The site on this SsuA/THI5-like domain-containing protein from Streptosporangiaceae poses a problem of mixed chemistry. Prolines and other nonpolar residues lie beside amides and charged groups, so a binder must cover the former while compensating the latter for any water it displaces. The structures and outcomes below come from a predictive model rather than from measurement, and real binding may differ.

Target sequence: METTEITVGSIPIPDTAALEIAMDCGFFEREGLRVRKEIIQGSAAAIPDLKAGHLQFCLLNHVTALAAQHSGVVDLRYVADAYQAAPETFLLMTRKDSTLRTPADLRGQTIAVTTLKSIGTLTTEVTLKAYGLTAADVKMVEMPLPNMPAALQAGTVAVAWMTEPFVTAVRRQGAKRIADVMAGPTDRFPVAGYGTTATFAERNPEIVAAFQRAITAGQEVAASDRGVITKILPVYTRISPQDAAQVTLGSYPTALDPARLERVAAALREYGYTDGPVDVSPMLRLLGPMATGATG

Starting minibinder, 77 residues: MELFFDDDDDDFKFYVYLLFRKFERRYYQFLYDNFGTGDYEKMAEKYFLFSKLKQKYEKDPGSPEFYEELKKLYKEF

The two are predicted to dock like this:
């Protein structure tokens, strides 16, 4: 059987469970695709690799994707949704011995995020605003998630924006929650989807359709069977099977509802990430057949 | 660094940029694979040297000198 190799930018966190399920269940193989995963620091850092064609598909946090699209630096197309937040899935954490208790305490403090101008920065800004603070009141620095536990312990950052399995890791060190950044205005915030460039999609419609079928099948499993997620997590992350059984997970939407992207676009405008409304409709162009095949 | 190059020297600079990106991805993969193990600490010194090298050549990431130093670091991985 002749196969097509594709390179997919991903992060080994719960957001990409459907990608991992699709690989493990042979859903890509049955479409004639062989997936090579490439680790990315964050969606913003991967945009150049996507534009250059080094990555054919990528996990894209919605904040980064919409901001990049609006600015014109890249022309993106979503192929599937990936992850939506739930309570306790993304947290601002501080070390055990810290005197910091709430977002009100964060003036002048250094906060680690994965990449700037991304889901971490936006959700932190929303959280700070509820306590009378803005981005100008803090110092946000970029840091890979695996480095954040040590940075908290050493005190080189006061706070870190974290998700699993790193939340569990720092809780074992006695780290404390400052805030759930997916609450209030960011309640159940849309987090990430899978995407490619308009150029790649136009030149490779068969590969894009094959990828969409495979990732959608994986997403449907993730949406319907939480047990599969808890079994696959130790395969591609450093979480133990015991911790995976108890981890708090977001949801895995089977359709990328335009209303969810419009919610992200509104937040981008409110917080100055864009200078006007974001037109999300071009980004959804590949999802017509996908939307009719998905369950919501 | 811009990905666009417009002459033969730019072809070499683009190649060095791609090598740098390949090394950077190996580093991120190592971090995720080894978080919480002794192997993470062992590799930290090597990645510290990488970050110093990246900073040294921040304004000329396509230089032949950066390429030679980057090659030396690859031998250690």
């Amino acid at each position: 059987m002749e196969t097509t190799e594709i390179t997919v930018g991903s992060i080994p966190i719960p957001d990409t469970a459907a990608l991992e399920i699709a690989m493990d269940c042979g859903f890509f193989e049955r479409e004639g695709l062989r997936v090579r995963k490439e680790i990315i620091q964050g969606s913003a850092a991967a945009i150049p690799d996507l534009k250059a064609g080094h990555l054919q598909f990528c996990l894209l946090n919605h904040v980064t994707a919409l901001a990049a699209q609006h600015s014109g630096v890249v022309d993106l197309r979503y192929v599937a949704d990936a992850y939506q937040a739930a309570p306790e899935t993304f947290l601002l954490m501080t070390r055990k011995d810290s005197t910091l208790r709430t977002p009100a305490d964060l003036r002048g403090q250094t906060i680690a995020v994965t990449t700037l101008k991304s889901i971490g920065t936006l959700t932190t800004e929303v959280t700070l605003k509820a306590y009378g603070l803005t981005a100008a009141d803090v110092k946000m620095v970029e840091m890979p998630l695996p480095n954040m536990p040590a940075a908290l312990q050493a005190g080189t950052v006061a706070v870190a924006w974290m998700t699993e399995p790193f939340v569990t890791a720092v809780r074992r060190q006695g780290a404390k929650r400052i805030a759930d950044v997916m609450a209030g205005p960011t309640d159940r915030f849309p987090v990430a989807g899978y995407g490619t460039t308009a150029t790649f999609a136009e030149r490779n419609p068969e590969i894009v359709a094959a990828f969409q079928r495979a990732i959608t099948a994986g997403q449907e499993v993730a949406a319907s069977d939480r047990g599969v997620i808890t079994k696959i997590l130790p395969v591609y992350t450093r979480i133990s099977p015991q911790d995976a059984a108890q981890v708090t997970l977001g949801s895995y939407p089977t359709a990328l509802d335009p209303a969810r992207l419009e919610r992200v676009a509104a937040a981008l405008r409110e917080y100055g990430y864009t200078d006007g409304p974001v037109d999300v409709s071009p980004m959804l162009r590949l999802l017509g057949p996908m939307a009719t095949g998905a369950t919501g | 660094m811009e990905l666009f190059f417009d002459d033969d020297d730019d072809d070499f600079k683009f190649y060095v940029y791609l090598l740098f990106r390949k090394f950077e991805r190996r580093y991120y993969q190592f971090l995720y694979d080894n978080f919480g193990t002794g192997d993470y600490e062992k590799m930290a010194e090597k990645y510290f040297l990488f970050s110093k090298l990246k900073q040294k050549y921040e304004k000329d990431p396509g230089s032949p000198e950066f390429y030679e130093e980057l090659k030396k670091l690859y031998k250690e991985f």

Replacements are always in the binder, and each trial begins from the running best.

## Trial 1: D33E

D33E lengthens binder Asp33 in helix 2, which only grazes target Arg238. Predicted recognition of the target is intact but no better, so the starting design stays. Glu33 remains just as peripheral, which may explain why the extra methylene matters little.

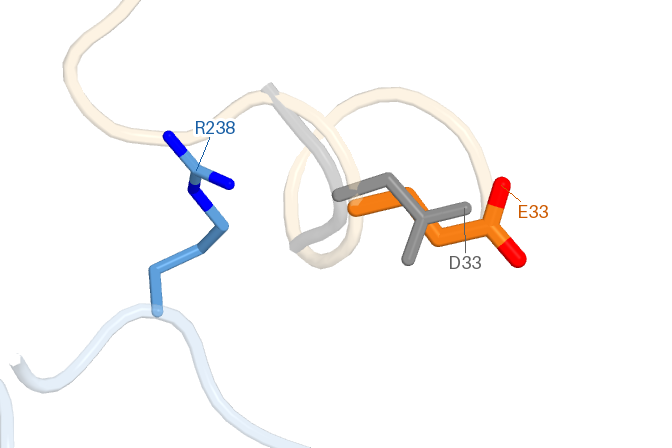
D33E beside target Arg238, with the old side chain gray, the new one orange and the target blue. Only one of the repeated predictions is pictured each time, with dashes for its possible hydrogen bonds; a bond that most other predictions lack is treated as absent in the text.

## Trial 2: R25K, Y28R, T37D

In helix 2, binder Arg25 contacts target Glu38, Asp49 and His54, while Tyr28 covers target Ile39, Gln41 and Pro144. Loop residue Thr37 skims target Arg238. In short, binding is predicted not to change, and the replacements are set aside. In a shifted pose, Lys25 keeps only target Glu38, Arg28 hydrogen-bonds to the target's Ile39 backbone, and Asp37 pairs with target Arg238. Gains and losses plausibly cancel.

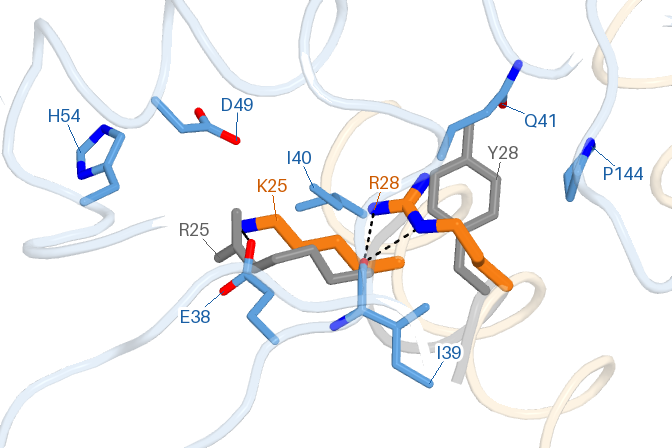
Y28R and R25K with target Glu38, Ile39, Gln41 and Asp49.

## Trial 3: R25K, L31F, Y32Q, D33E

Besides Arg25 and Asp33, two helix 2 residues change: Leu31, against target Pro144, Pro146 and Asn147, and Tyr32, among target Ile11, Pro12, Ile39, Pro146 and Phe166. The modelled association is far weaker than in the running best. No reliable pose emerges, so new contacts are unknown. Losing an aromatic ring from that nonpolar patch is a plausible cause, though Y32Q is not isolated.

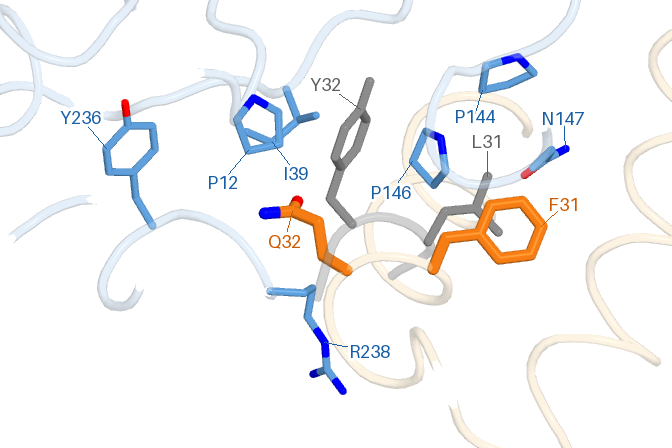
Y32Q and L31F with target Pro12, Ile39, Pro144 and Pro146.

## Trial 4: Y47W

Binder Tyr47, in helix 3, has no lasting target contact. Y47W improves computed engagement and is carried forward. Trp47 rests on target Asn147, although binder Tyr40 loses its hydrogen bond there. The larger indole probably reaches surface that the phenol misses.

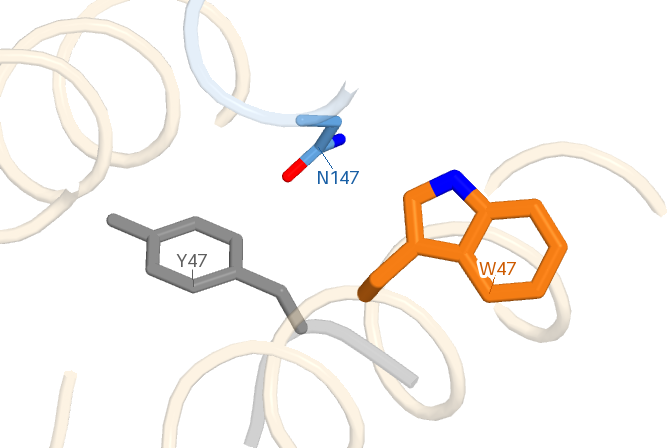
Y47W beside target Asn147, with the old binder laid onto the new pose.

## Trial 5: F4Y, Y28V, L31I

Binder Phe4, in helix 1, lacks a steady partner. Tyr28 spans target Ile39, Ile40, Gln41 and Pro144, and Leu31 meets target Pro144, Pro146 and Asn147. Predicted recognition is better, and all three replacements are kept. Val28 gives up target Pro144 and Ile31 retains only target Pro146, while binder Glu24 gains target Gln41 and binder Tyr27 gains target Pro144 and Asn147. Compact side chains may let their neighbours approach, although the credit cannot be divided.

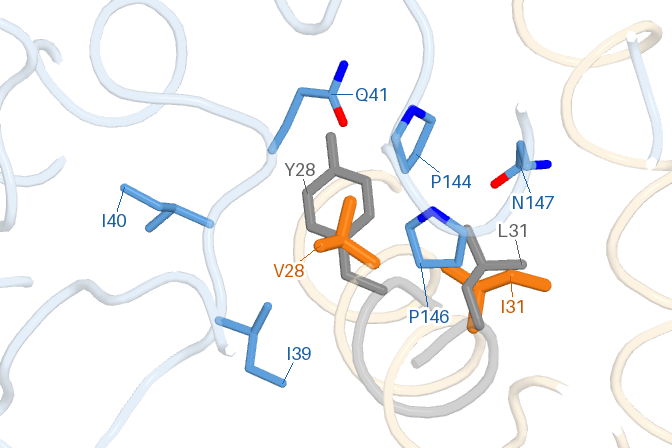
Y28V and L31I with target Ile39, Gln41, Pro144 and Pro146.

## Trial 6: Y40W

In helix 3, binder Tyr40 lies against target Pro146 and hydrogen-bonds to its backbone. The prediction for Y40W is worse binding. Trp40 touches target Ala150 instead, and binder Tyr27 and Ala44 lose contacts with target Asn147. The indole apparently cannot place its donor where the hydroxyl sits.

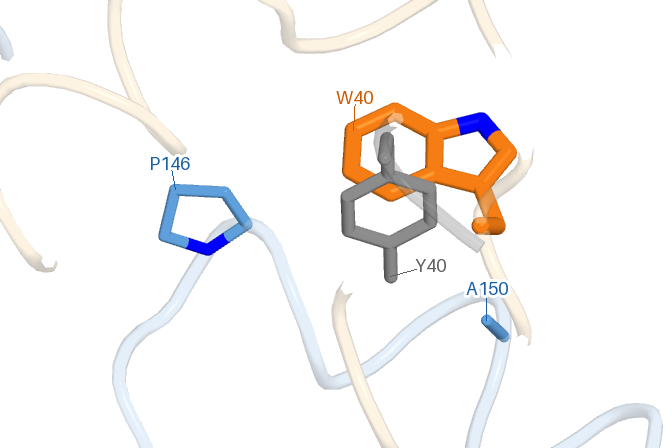
Y40W with target Pro146 and Ala150, the old binder overlaid on the new pose.

## Trial 7: E24Y, D33E, F35V

Binder Glu24, in helix 2, touches target Gln41. Asp33 and loop residue Phe35 make backbone hydrogen bonds to target Arg238, and the ring also covers target Pro146, Pro149, Phe166 and Ala169. The association is expected to be far weaker than in the running best. Tyr24 hydrogen-bonds to target Gln41 and Glu33 keeps its bond, but Val35 misses target Pro149 and Ala169, and binder Tyr40 leaves target Pro146. Reduced nonpolar burial may be responsible.

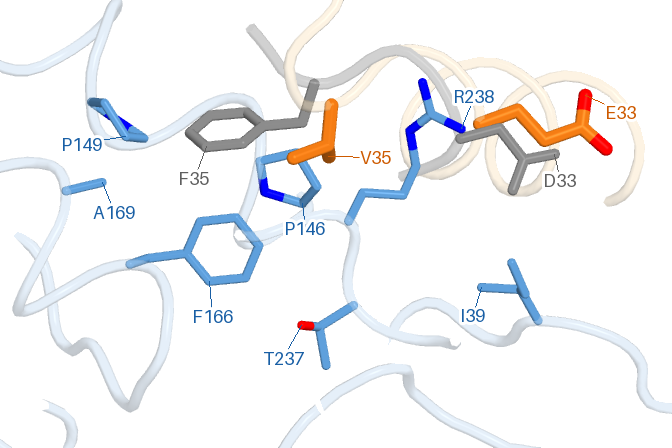
F35V and D33E with target Pro146, Pro149, Phe166 and Arg238.

## Trial 8: L18M, Y40H, A44I

Binder Leu18, in helix 2, makes no stable contact. In helix 3, Tyr40 holds target Pro146, and the Ala44 backbone hydrogen-bonds to target Asn147. Modelled engagement improves, making this the running best. His40 preserves the Pro146 contacts and adds a hydrogen bond to target Asn147, against which Ile44 now packs; Met18 stays unengaged. A smaller ring donor beside a larger aliphatic group may fit this surface more closely.

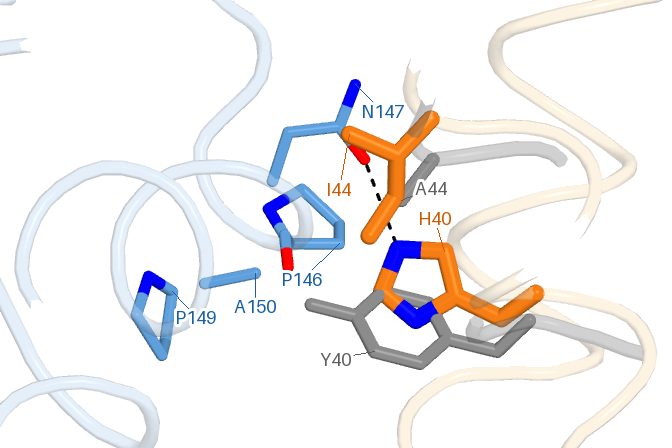
Y40H and A44I with target Pro146, Asn147 and Ala150.

## Trial 9: R21N, I31N, D33E

In helix 2, binder Arg21 forms a salt bridge with target Asp49 and a hydrogen bond to the target's Ala45 backbone. Ile31 covers target Pro144 and Pro146, while Asp33 is marginal. Predicted recognition is much poorer. Asn21 loses steady contact, Asn31 trades target Pro144 for Asn147, and Glu33 stays marginal. The lost salt bridge is a likely contributor.

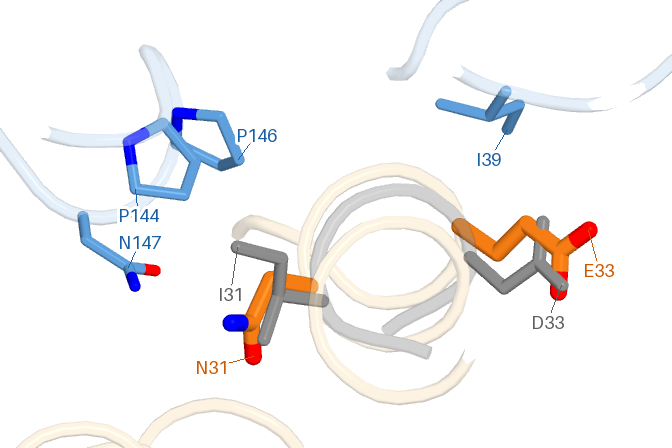
I31N and D33E with target Ile39, Pro144, Pro146 and Asn147.

## Trial 10: V28Q, D33E, I44M, F48L

Alongside the marginal Asp33, these replace Val28 (on target Ile39, Ile40 and Gln41), Ile44 (on target Asn147) and helix 3's Phe48 (on target Met143 and Thr156). In brief, much worse binding is expected. Gln28 loses target Ile40, Met44 moves to target Ala151, Leu48 disengages and Glu33 adds nothing. Packing probably suffers along both helices.

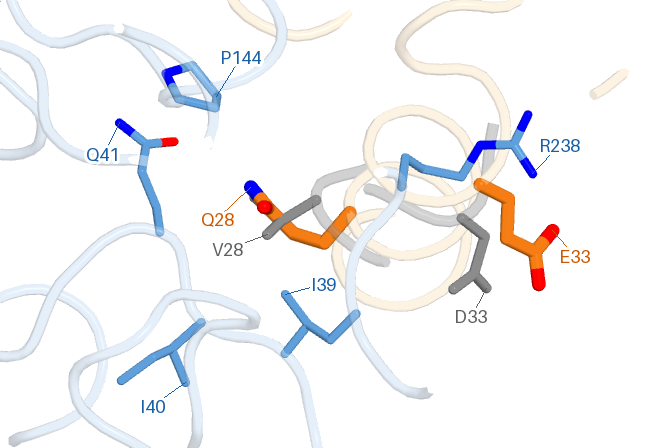
V28Q and D33E with target Ile39, Ile40, Gln41 and Arg238.

## Trial 11: F14Y, F35Y, L49K, K54R

Binder Phe14 (helix 2) and Leu49 (helix 3) have no regular partners. Phe35 covers the patch around target Phe166, and Lys54, in helix 3, brushes target Glu142. The computed association is stronger than in the running best, and all four replacements are retained. Arg54 forms a salt bridge with target Glu142, Tyr35 keeps target Pro146, Phe166 and Arg238, and the other two remain unengaged. The new ion pair is a reasonable explanation, but is not tested alone.

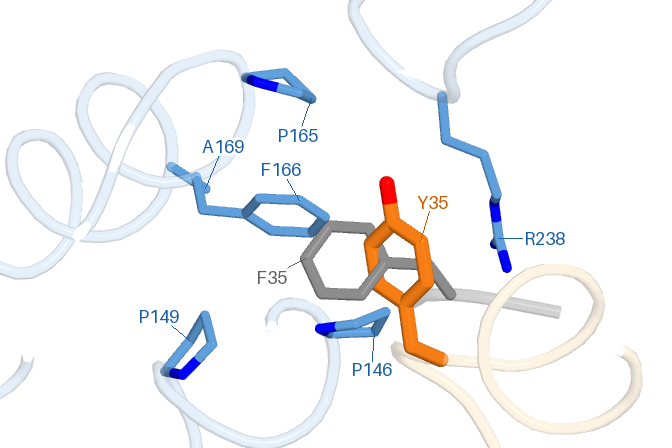
F35Y with target Pro146, Phe166 and Arg238.

## Trial 12: F23V, E24M, E41M

Binder Phe23, in helix 2, makes no persistent contact, Glu24 leans on target Gln41, and Glu41, in helix 3, scarcely reaches target Ala154. The replacements reduce predicted engagement. Val23 remains unengaged, Met24 keeps target Gln41 and Met41 finds target Ala150. Binder Tyr17 gains a hydrogen bond to target Asp49, but binder Arg25 loses its salt bridge there and binder Arg21 its bond to target Ala45. Disturbing these arginines may outweigh the added packing.

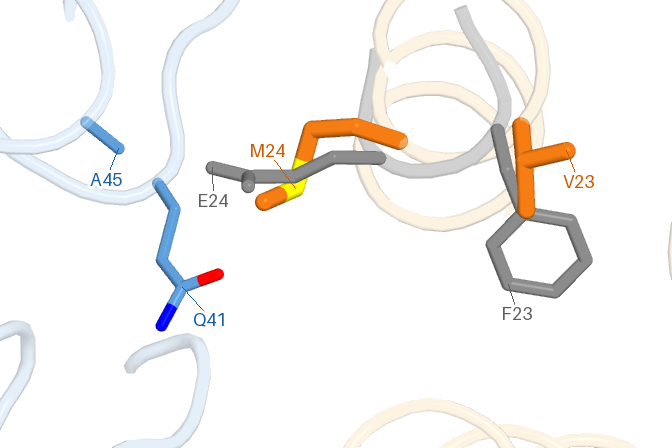
E24M and F23V with target Gln41 and Ala45.

## Trial 13: R21V, I31L, D39R, Y67E

Binder Arg21 engages target Ala45, Pro48 and Asp49, and Ile31 meets target Pro146 and Asn147. Binder Asp39 (loop) and Tyr67 (helix 4) lack steady contacts. Modelled recognition is far poorer. Val21 retains only target Pro48, Leu31 adds target Pro144, and the others remain unengaged. As in trial 9, suspicion falls on losing Arg21, though neither trial isolates it.

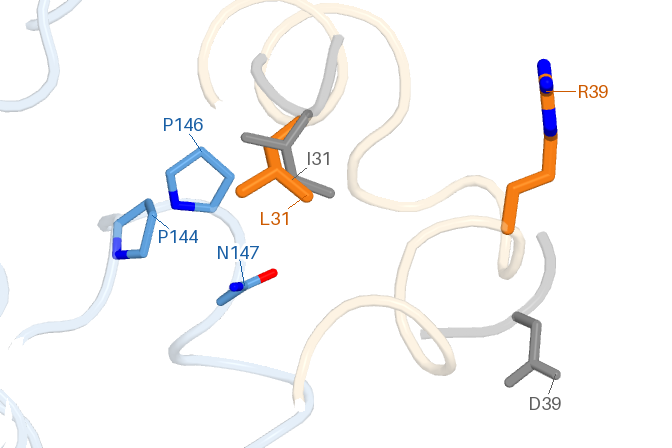
I31L and D39R with target Pro144, Pro146 and Asn147.

## Trial 14: R25Y, T37Y, E41A, S51I

Binder Arg25 bridges target Glu38 and Asp49 and rests on target His54. Binder Thr37, Glu41 and Ser51 (helix 3) graze target Arg238, Ala154 and Glu142, respectively. The prediction is much worse binding. Tyr25 touches target Ile40 and hydrogen-bonds to target Asp49, Tyr37 meets target Arg238, and the others make little contact. A neutral phenol probably cannot replace a cation between two carboxylates.

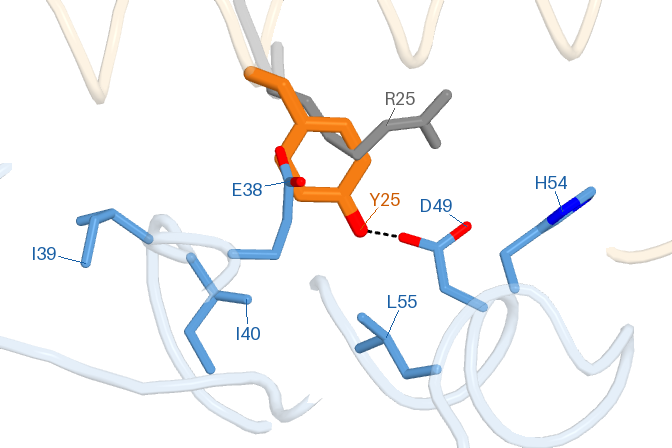
R25Y with target Glu38, Ile40, Asp49 and His54.

## What the target wants

The best design overall comes from trial 11 and includes the replacements of trials 4, 5 and 8. It is predicted to bind far better than the start, with a confidently modelled interface.

Final sequence: MELYFDDDDDDFKYYVYMLFRKFERRYVQFIYDNYGTGDHEKMIEKWFKFSKLRQKYEKDPGSPEFYEELKKLYKEF

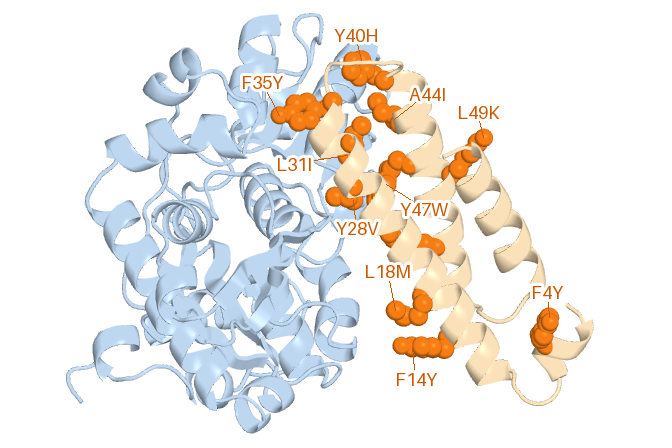
The final complex, with the target pale blue, the binder pale orange and side chains that differ from the start as orange spheres.

The predictions favor a helix 2 that is cationic at positions 21 and 25, facing target Asp49 and Glu38. Compact aliphatic residues suit binder positions 28 and 31, and aromatic rings at 32 and 35 cover target Pro146 and Phe166. In helix 3 they favor His40 and Ile44 near target Ala150, Trp47 and Phe48 over target Met143, and Arg54 opposite target Glu142.

Most of these preferences are inferred from grouped replacements. With that limit, the predictions argue against neutral residues at binder positions 21 and 25, amides at 28 and 31, tryptophan at 40, and removing the rings at 32, 35 or 48.